Researcher: The target is single-stranded DNA-binding protein from Fructobacillus fructosus.

Target sequence: MINRVVLTGRLTKDVEVRYTQSGVAVGSFNLAVQRPFKDANGERESDFINAVIWRKAAENFANFTGKGALVAIEGRLQTRN

Starting nanobody, numbered sequentially along its chain: QVKLEESGGGLVQAGRSLRLSCAASEHSFSIYPMGWFRQAPGKERESVAVINLLEGSTSYADSVKGRFTISRDNAKKTLYLQMNSLKPEDTAVYYCAAEYLDGGIQFSWGQGTQVTVSS

Predicted complex (target, then binder):
Amino acid sequence: MINRVVLTGRLTKDVEVRYTQSGVAVGSFNLAVQRPFKDANGERESDFINAVIWRKAAENFANFTGKGALVAIEGRLQTRN
Amino acid sequence: QVKLEESGGGLVQAGRSLRLSCAASEHSFSIYPMGWFRQAPGKERESVAVINLLEGSTSYADSVKGRFTISRDNAKKTLYLQMNSLKPEDTAVYYCAAEYLDGGIQFSWGQGTQVTVSS
């Protein structure tokens, strides 16, 4: 089944990297994605998307980026409670 | 896949300058965020300077701000790091890296170039 998300947005904070008990890197971040339209006040709102990145890519992404950085991501949409 | 090759490293006296180059094999060079990283013996690899996306914004590690400048030449498909006022603490292997999307977030790394700063 097709499940693919491609977004460009700005990090709201530095990527948070943690390690599992088995040593796997897990990076957590939040992405502000500006909407293409203005609201009633003439302002463009943003959607704030939580994302997770794994393994070596997590460490690399964290080292490449920081709060406020404009980034592009590609991944899968996943729901969580 | 982006292939990257660094050059310009060497032995240099403190206070002097070096310019590192990174040649990229990809035709769409200007659309990748790219950066310079370094790793000193016994230390973890750290970010030195990054150019983000097409807007061309740059960021620097605090330890190099005001001394190092990252730039790109799109026509030559080359990333540069101008390193001024070099210090012995800048001694490391310097790596060029690029981030691109290909079935996820992917990274390419060069093989590195040694920079040694003597006091």

The structures are predictions, and the binding outcomes are computed from them rather than measured.

What happens with I105->L and F107->Y in the nanobody's CDR3?

Modeller: Predicted binding is greatly reduced. In the starting design, I105 rests against the target's I53, F61 and I73, while F107 lies along a target helix at A57, N60, F61 and F64. The variant has no reliable placement. Shifted branching or an added hydroxyl may disturb this largely hydrophobic patch, so the starting design remains our template.

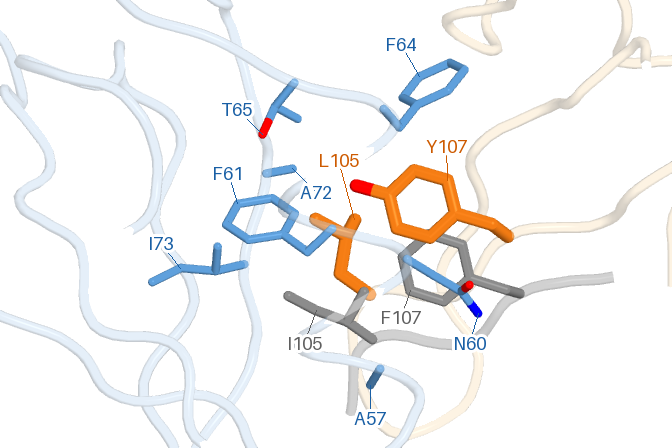
I105->L and F107->Y near the target's F61, F64 and I73, with old side chains gray, new ones orange and target residues blue. In every panel, a dashed line is a polar contact in that particular model; the text goes by what most predictions agree on, which may be fewer bonds.

Researcher: What about E55->D in CDR2, with E99->Y and I105->M in CDR3?

Modeller: This design is predicted to bind more tightly and becomes the template. D55 preserves the salt bridge to the target's R10 and the contact with L70, and M105 keeps isoleucine's partners. Y99 still meets the target's F61 and F64, but also reaches A72 and hydrogen-bonds to its backbone. An aromatic ring plausibly suits those phenylalanines better than a charged glutamate, although no substitution is isolated.

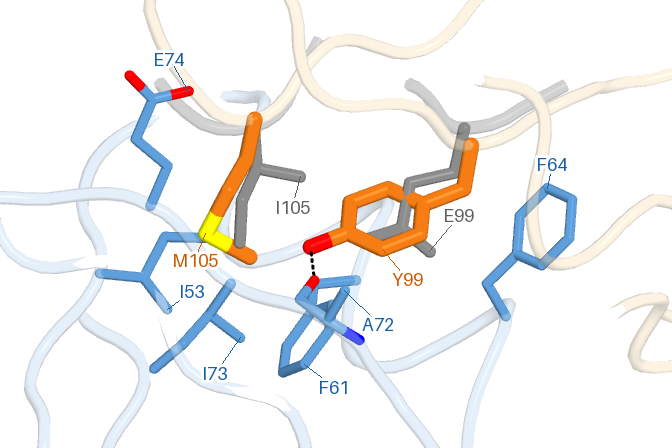
I105->M and E99->Y beside the target's I53, F61, F64 and A72.

Researcher: And P33->I in CDR1, with L101->I and F107->M in CDR3?

Modeller: That is a poorer predicted binder. I33 leans on the target's F64, which proline only grazed, and I101 keeps leucine's contacts with strand residues A72, I73 and E74. M107, however, loses the target's A57 and F61. A flexible chain may cover the helix less well than a flat ring.

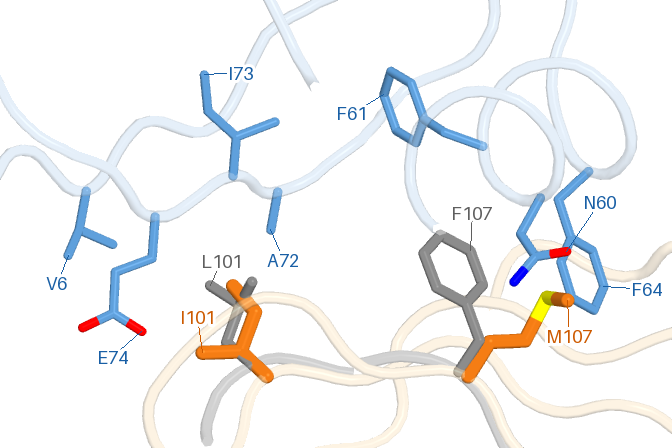
L101->I and F107->M with the target's N60, F61, F64 and A72 to E74.

Researcher: How do P33->Q in CDR1 and V50->L in CDR2 fare?

Modeller: They give a large predicted gain, and both enter the template. Q33 presses against the target's F64 more fully than proline did, the longer L50 keeps valine's contact with that ring, and the nanobody's framework W109 now joins them. Enclosing this hydrophobic side chain more completely is a likely reason, though I can't divide the credit.

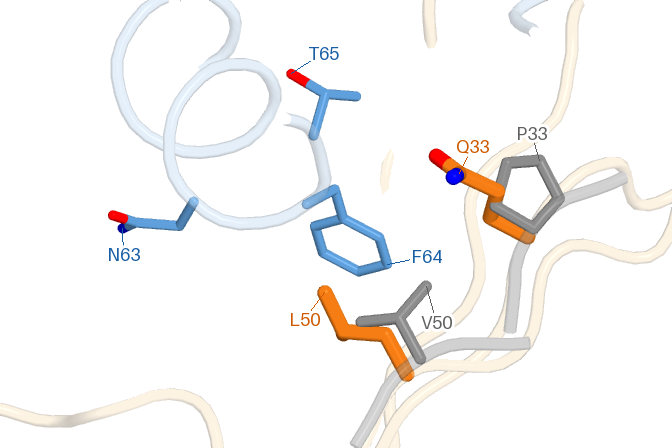
P33->Q and V50->L near the target's N63, F64 and T65.

Researcher: What comes of Y32->W in CDR1, with A98->N and G103->P in CDR3?

Modeller: They are predicted to be severely damaging, leaving no dependable model of the complex. In the template, Y32 lies on the target's A72, A98 brushes F64, and G103 makes a backbone hydrogen bond to E74. Proline restricts the backbone and lacks an amide hydrogen, which could upset that bond. The other two substitutions add bulk.

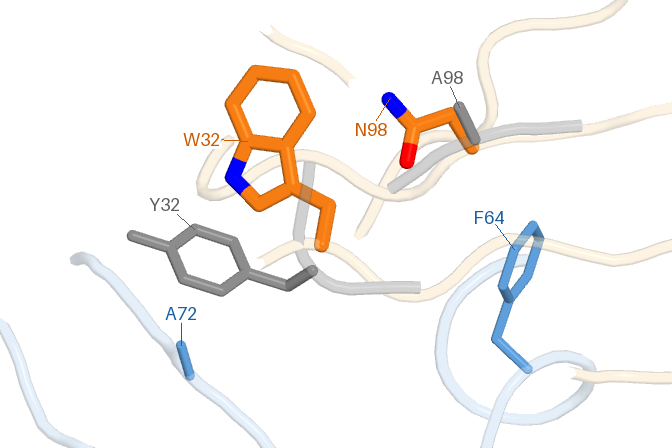
Y32->W and A98->N, overlaid on the template's pose, beside the target's F64 and A72.

Researcher: Suppose CDR3 takes A98->H, D102->Y and F107->L.

Modeller: The design is predicted to bind much more weakly. A98 and D102 only skim the target, at F64 and E74 respectively, whereas F107 covers the helix. Removing that ring while enlarging two other loop residues could reshape CDR3, but the variant's position is too uncertain to tell.

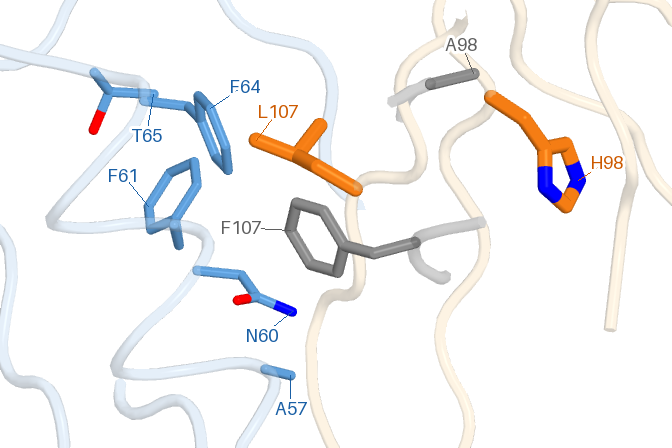
F107->L and A98->H with the target's A57, N60, F61 and F64.

Researcher: What about M34->L in CDR1, L50->F in CDR2 and G104->P in CDR3?

Modeller: The result is a large predicted loss, with no convincing binding arrangement. In the template, M34 lies at the margin of the target's F64, L50 sits against it, and G104 forms another backbone hydrogen bond to E74. Phenylalanine might crowd the space around F64, or proline might bend the loop away from the strand.

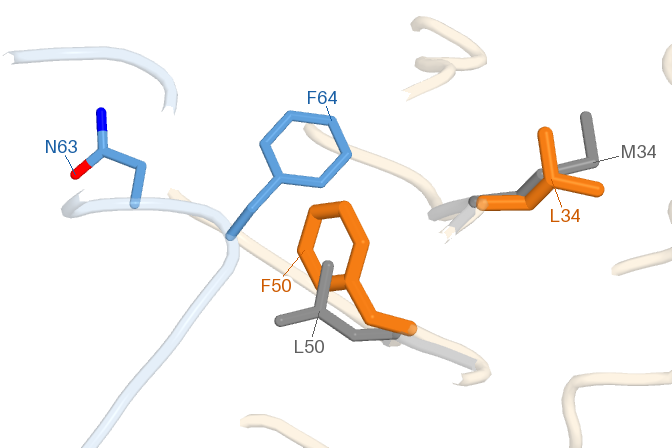
L50->F and M34->L, overlaid on the template's pose, near the target's N63 and F64.

Researcher: And D102->E with F107->Y, both in CDR3?

Modeller: Predicted binding is reduced. E102 remains marginal to the target's E74. Y107 gains a hydrogen bond to the backbone of the target's F61 but gives up A57. Meanwhile, the nanobody's framework F37 loses the target's N63, and Y99 loses both F61 and F64. Accommodating the hydroxyl seems to cost more packing than the new bond repays.

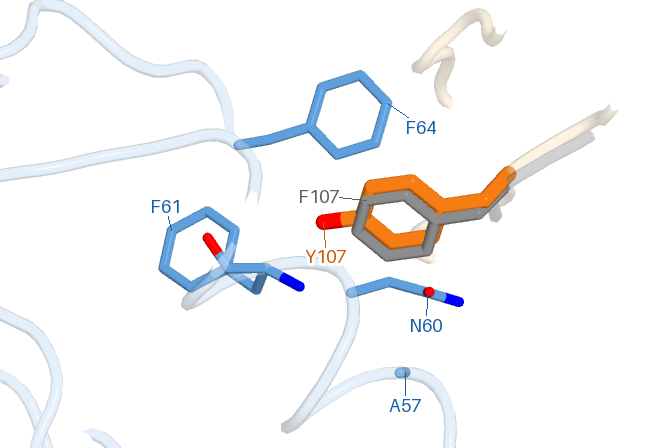
F107->Y beside the target's A57, N60, F61 and F64.

Researcher: How does L54->H in CDR2 do alongside F107->M?

Modeller: It makes a far poorer predicted binder, which the model cannot place with confidence. The template's L54 contacts the target's L70 and V71, a nonpolar stretch that may suit histidine badly. With the ring at 107 also gone, both strand and helix contacts could suffer.

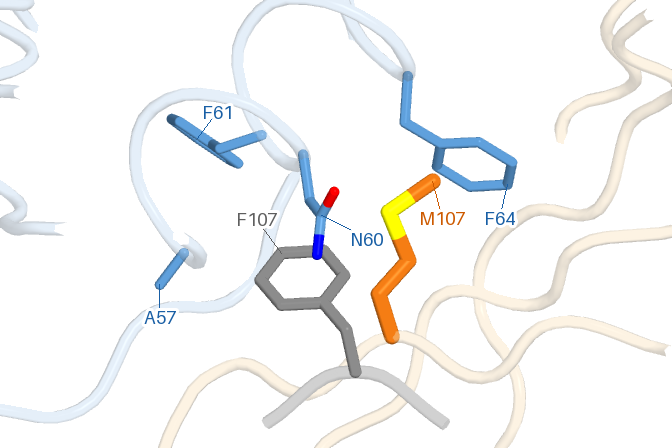
F107->M with the target's A57, N60, F61 and F64.

Researcher: What if CDR3 carries G103->A, G104->S and F107->W?

Modeller: Predicted binding is sharply reduced, and no trustworthy pose emerges. Both template glycines make backbone hydrogen bonds to the target's E74, perhaps using angles that other residues adopt less easily. Tryptophan keeps position 107 aromatic but may be too broad for its place on the helix.

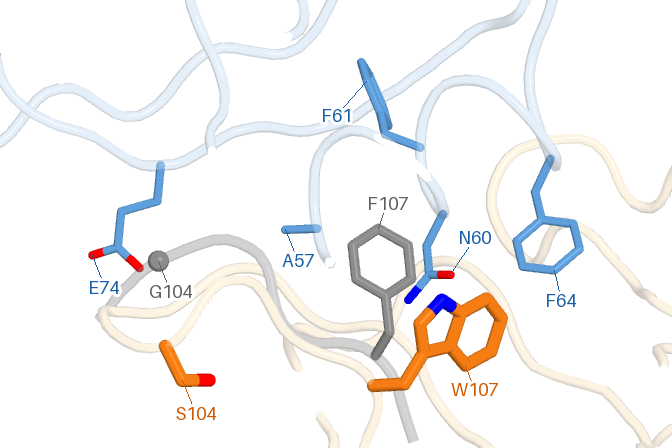
F107->W and G104->S near the target's F61, F64 and E74.

Researcher: What about M34->W in CDR1, with L101->I and F107->I?

Modeller: These are predicted to be highly damaging. W34 still only grazes the target's F64, and I101 retains its strand contacts. I107 loses the target's A57 and F61, as methionine did, again suggesting that the ring's reach matters. The nanobody also loses G103's bond to E74 and W109's contact with F64.

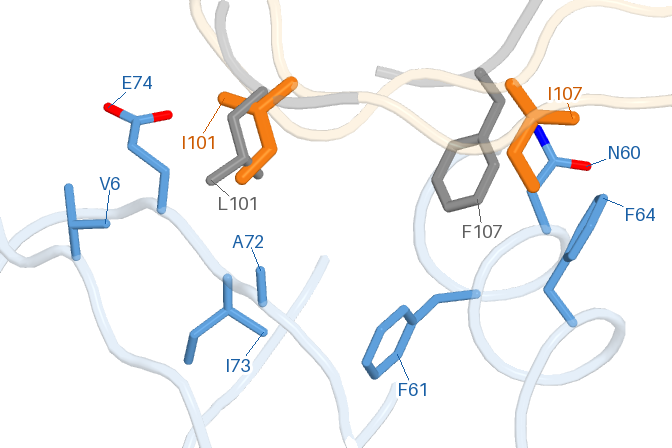
L101->I and F107->I beside the target's F61, F64 and A72 to E74.

Researcher: And Y32->L in CDR1, N52->K in CDR2 and A98->L in CDR3?

Modeller: This design is predicted to bind far more weakly. L32 scarcely reaches the target's A72, where tyrosine sat firmly. N52 hydrogen-bonded to the backbone of the target's L70, but K52 finds no lasting partner, perhaps because it is too long. L98 gains nothing at F64, and the nanobody's G103 loses its bond to E74.

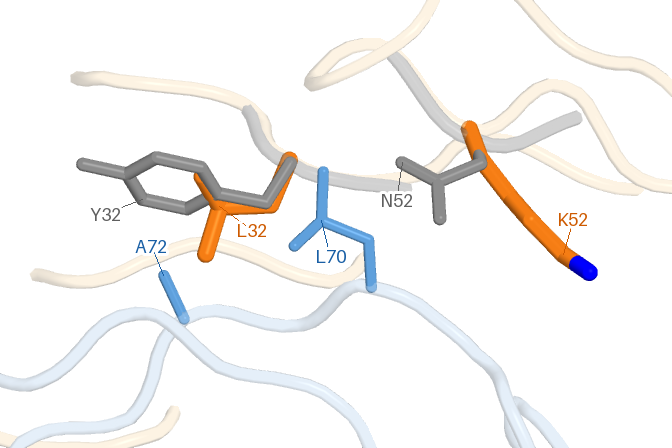
Y32->L and N52->K with the target's L70 and A72.

Researcher: How do L101->R, M105->Q and F107->Y fare in CDR3?

Modeller: They bring a heavy predicted loss, with the complex left unresolved. The template's L101 lies along the target's A72 to E74, M105 meets I53, F61 and I73, and F107 covers the helix. All three replacements add charge or polarity against a mostly hydrophobic surface, which probably makes them costly to bury.

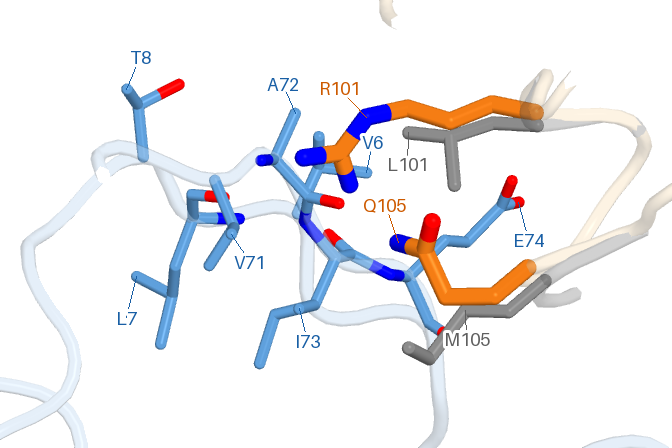
M105->Q and L101->R, overlaid on the template's pose, near the target's V71 to E74.

Researcher: What about L50->V and N52->D in CDR2, with M105->A?

Modeller: Predicted binding is much reduced. V50 hardly reaches the target's F64, and A105 trades methionine's packing for glancing contacts with I53 and A57. D52 keeps the bond to the target's L70 backbone, and the nanobody's Q33 adds another. However, Y99 and W109 both lose the target's F64, and L54 loses V71. The enclosure around F64 appears to have loosened.

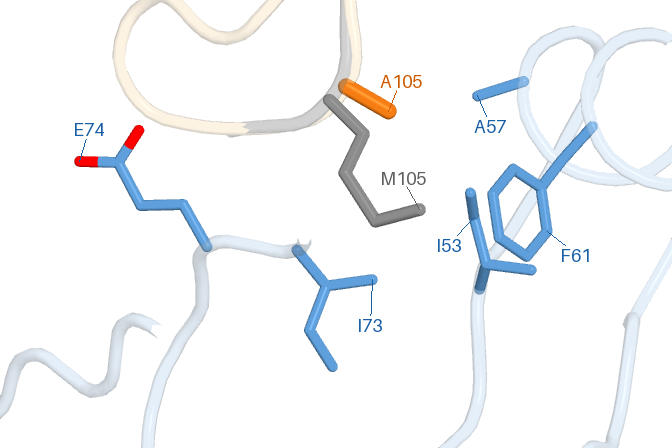
M105->A with the target's I53, A57, F61 and I73.

Researcher: And S30->R and M34->I in CDR1, with M105->A?

Modeller: Predicted binding is improved, making this the template. Position 30 has no stable contact before or after, I34 loses methionine's faint touch on the target's F64, and A105 only brushes I53 and E74. The nanobody's Q33 gains the bond to the target's L70 backbone, but the previous design had that too, so the contacts don't explain the gain. Alanine at 105 is evidently tolerated here, which shifts suspicion for the previous loss toward V50 or D52.

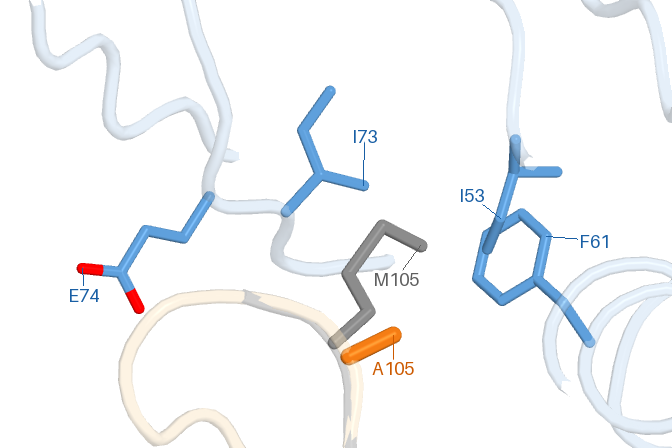
M105->A beside the target's I53, F61, I73 and E74.

Researcher: What happens with Y32->I and Q33->W in CDR1, plus A98->V?

Modeller: It is a much poorer predicted binder. I32 keeps contact with the target's A72, and V98 stays peripheral to F64. W33 preserves the bond to the target's L70 backbone and adds packing against F64 and A69. These contacts don't account for the loss, though the new shapes might strain the nanobody's own loops.

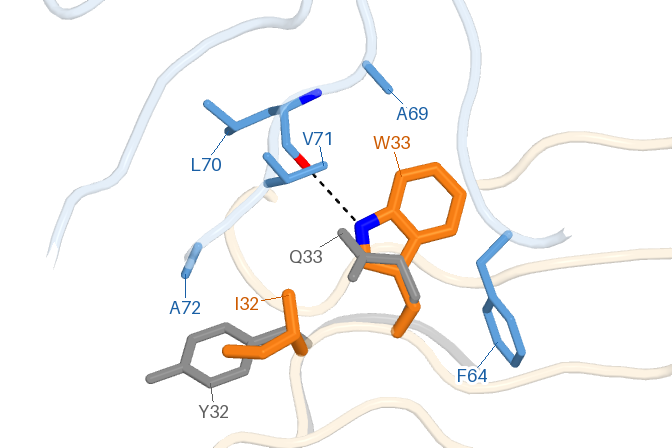
Q33->W and Y32->I with the target's F64, A69, L70 and A72.

Researcher: How about N52->D in CDR2 with L101->Y in CDR3?

Modeller: The pair is predicted to be very damaging, and no credible placement is found. Aspartate retained N52's bond to the target's L70 earlier, but its charge may be unwelcome there. Tyrosine could also be too large for leucine's place against the target's A72 to E74.

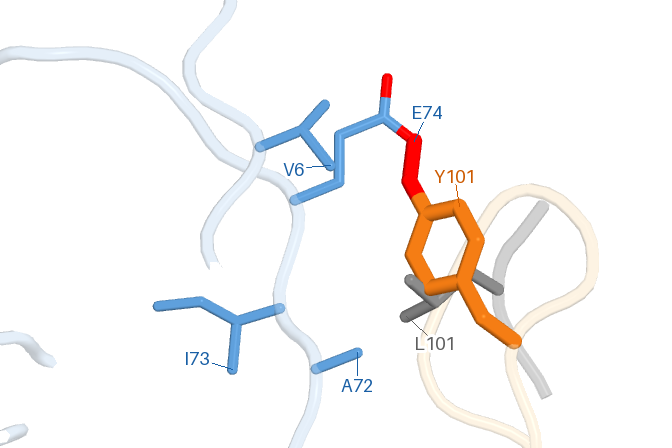
L101->Y near the target's V6, A72, I73 and E74.

Researcher: And A97->V, G103->R and G104->N in CDR3?

Modeller: That design is predicted to bind more weakly. V97 still contacts the target's F64, and R103 keeps the backbone bond to E74, so that bond doesn't require glycine. N104 loses its own bond to E74, while the nanobody's Q33 loses L70 and W109 loses F64. A small shift across the interface could explain these scattered losses.

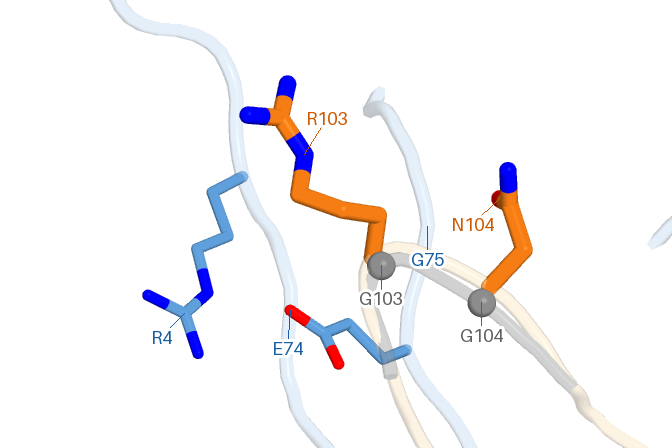
G103->R and G104->N beside the target's R4, E74 and G75.

Researcher: Which design comes out best overall?

Modeller: The one combining S30->R, P33->Q, M34->I, V50->L, E55->D, E99->Y and I105->A. It is predicted to bind much more tightly than the starting nanobody, with a confidently modelled interface.

Final sequence: QVKLEESGGGLVQAGRSLRLSCAASEHSFRIYQIGWFRQAPGKERESVALINLLDGSTSYADSVKGRFTISRDNAKKTLYLQMNSLKPEDTAVYYCAAYYLDGGAQFSWGQGTQVTVSS

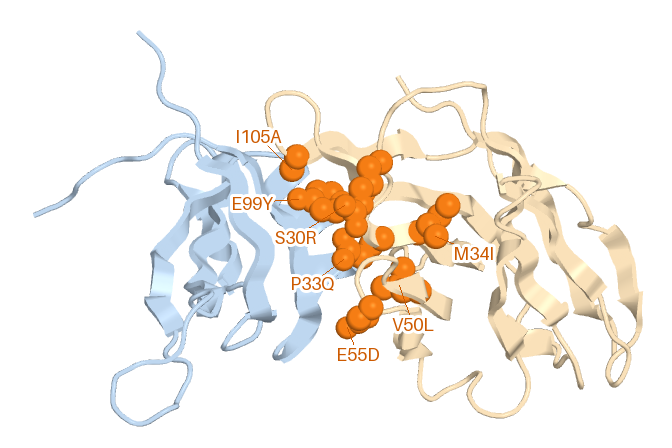
The whole final complex, with the target pale blue, the nanobody pale orange and side chains that differ from the start as orange spheres.

Researcher: What does this target want from a binder?

Modeller: The predictions favor hydrophobic packing around the target's helix, especially F64, which the nanobody surrounds with F37, L50, A97, Y99, F107 and W109. Phenylalanine looks best at 107, where it also covers the target's A57, N60 and F61. Tyrosine at 99 links helix and strand by pairing a ring with a hydrogen-bonding hydroxyl.

Along the target's L70 to E74, they favor packing from the nanobody's Y32, L54 and L101, neutral amides at 33 and 52 bonded to L70's backbone, and glycines at 103 and 104 bonded to E74. An acidic residue at 55 pairs with the target's R10, while 105 can be small.

They argue against replacing F107, enlarging A98, putting proline in the glycine pair or adding charge against the nonpolar patches. Because substitutions always came in groups, these preferences are inferences, and an extra contact alone doesn't ensure a predicted gain.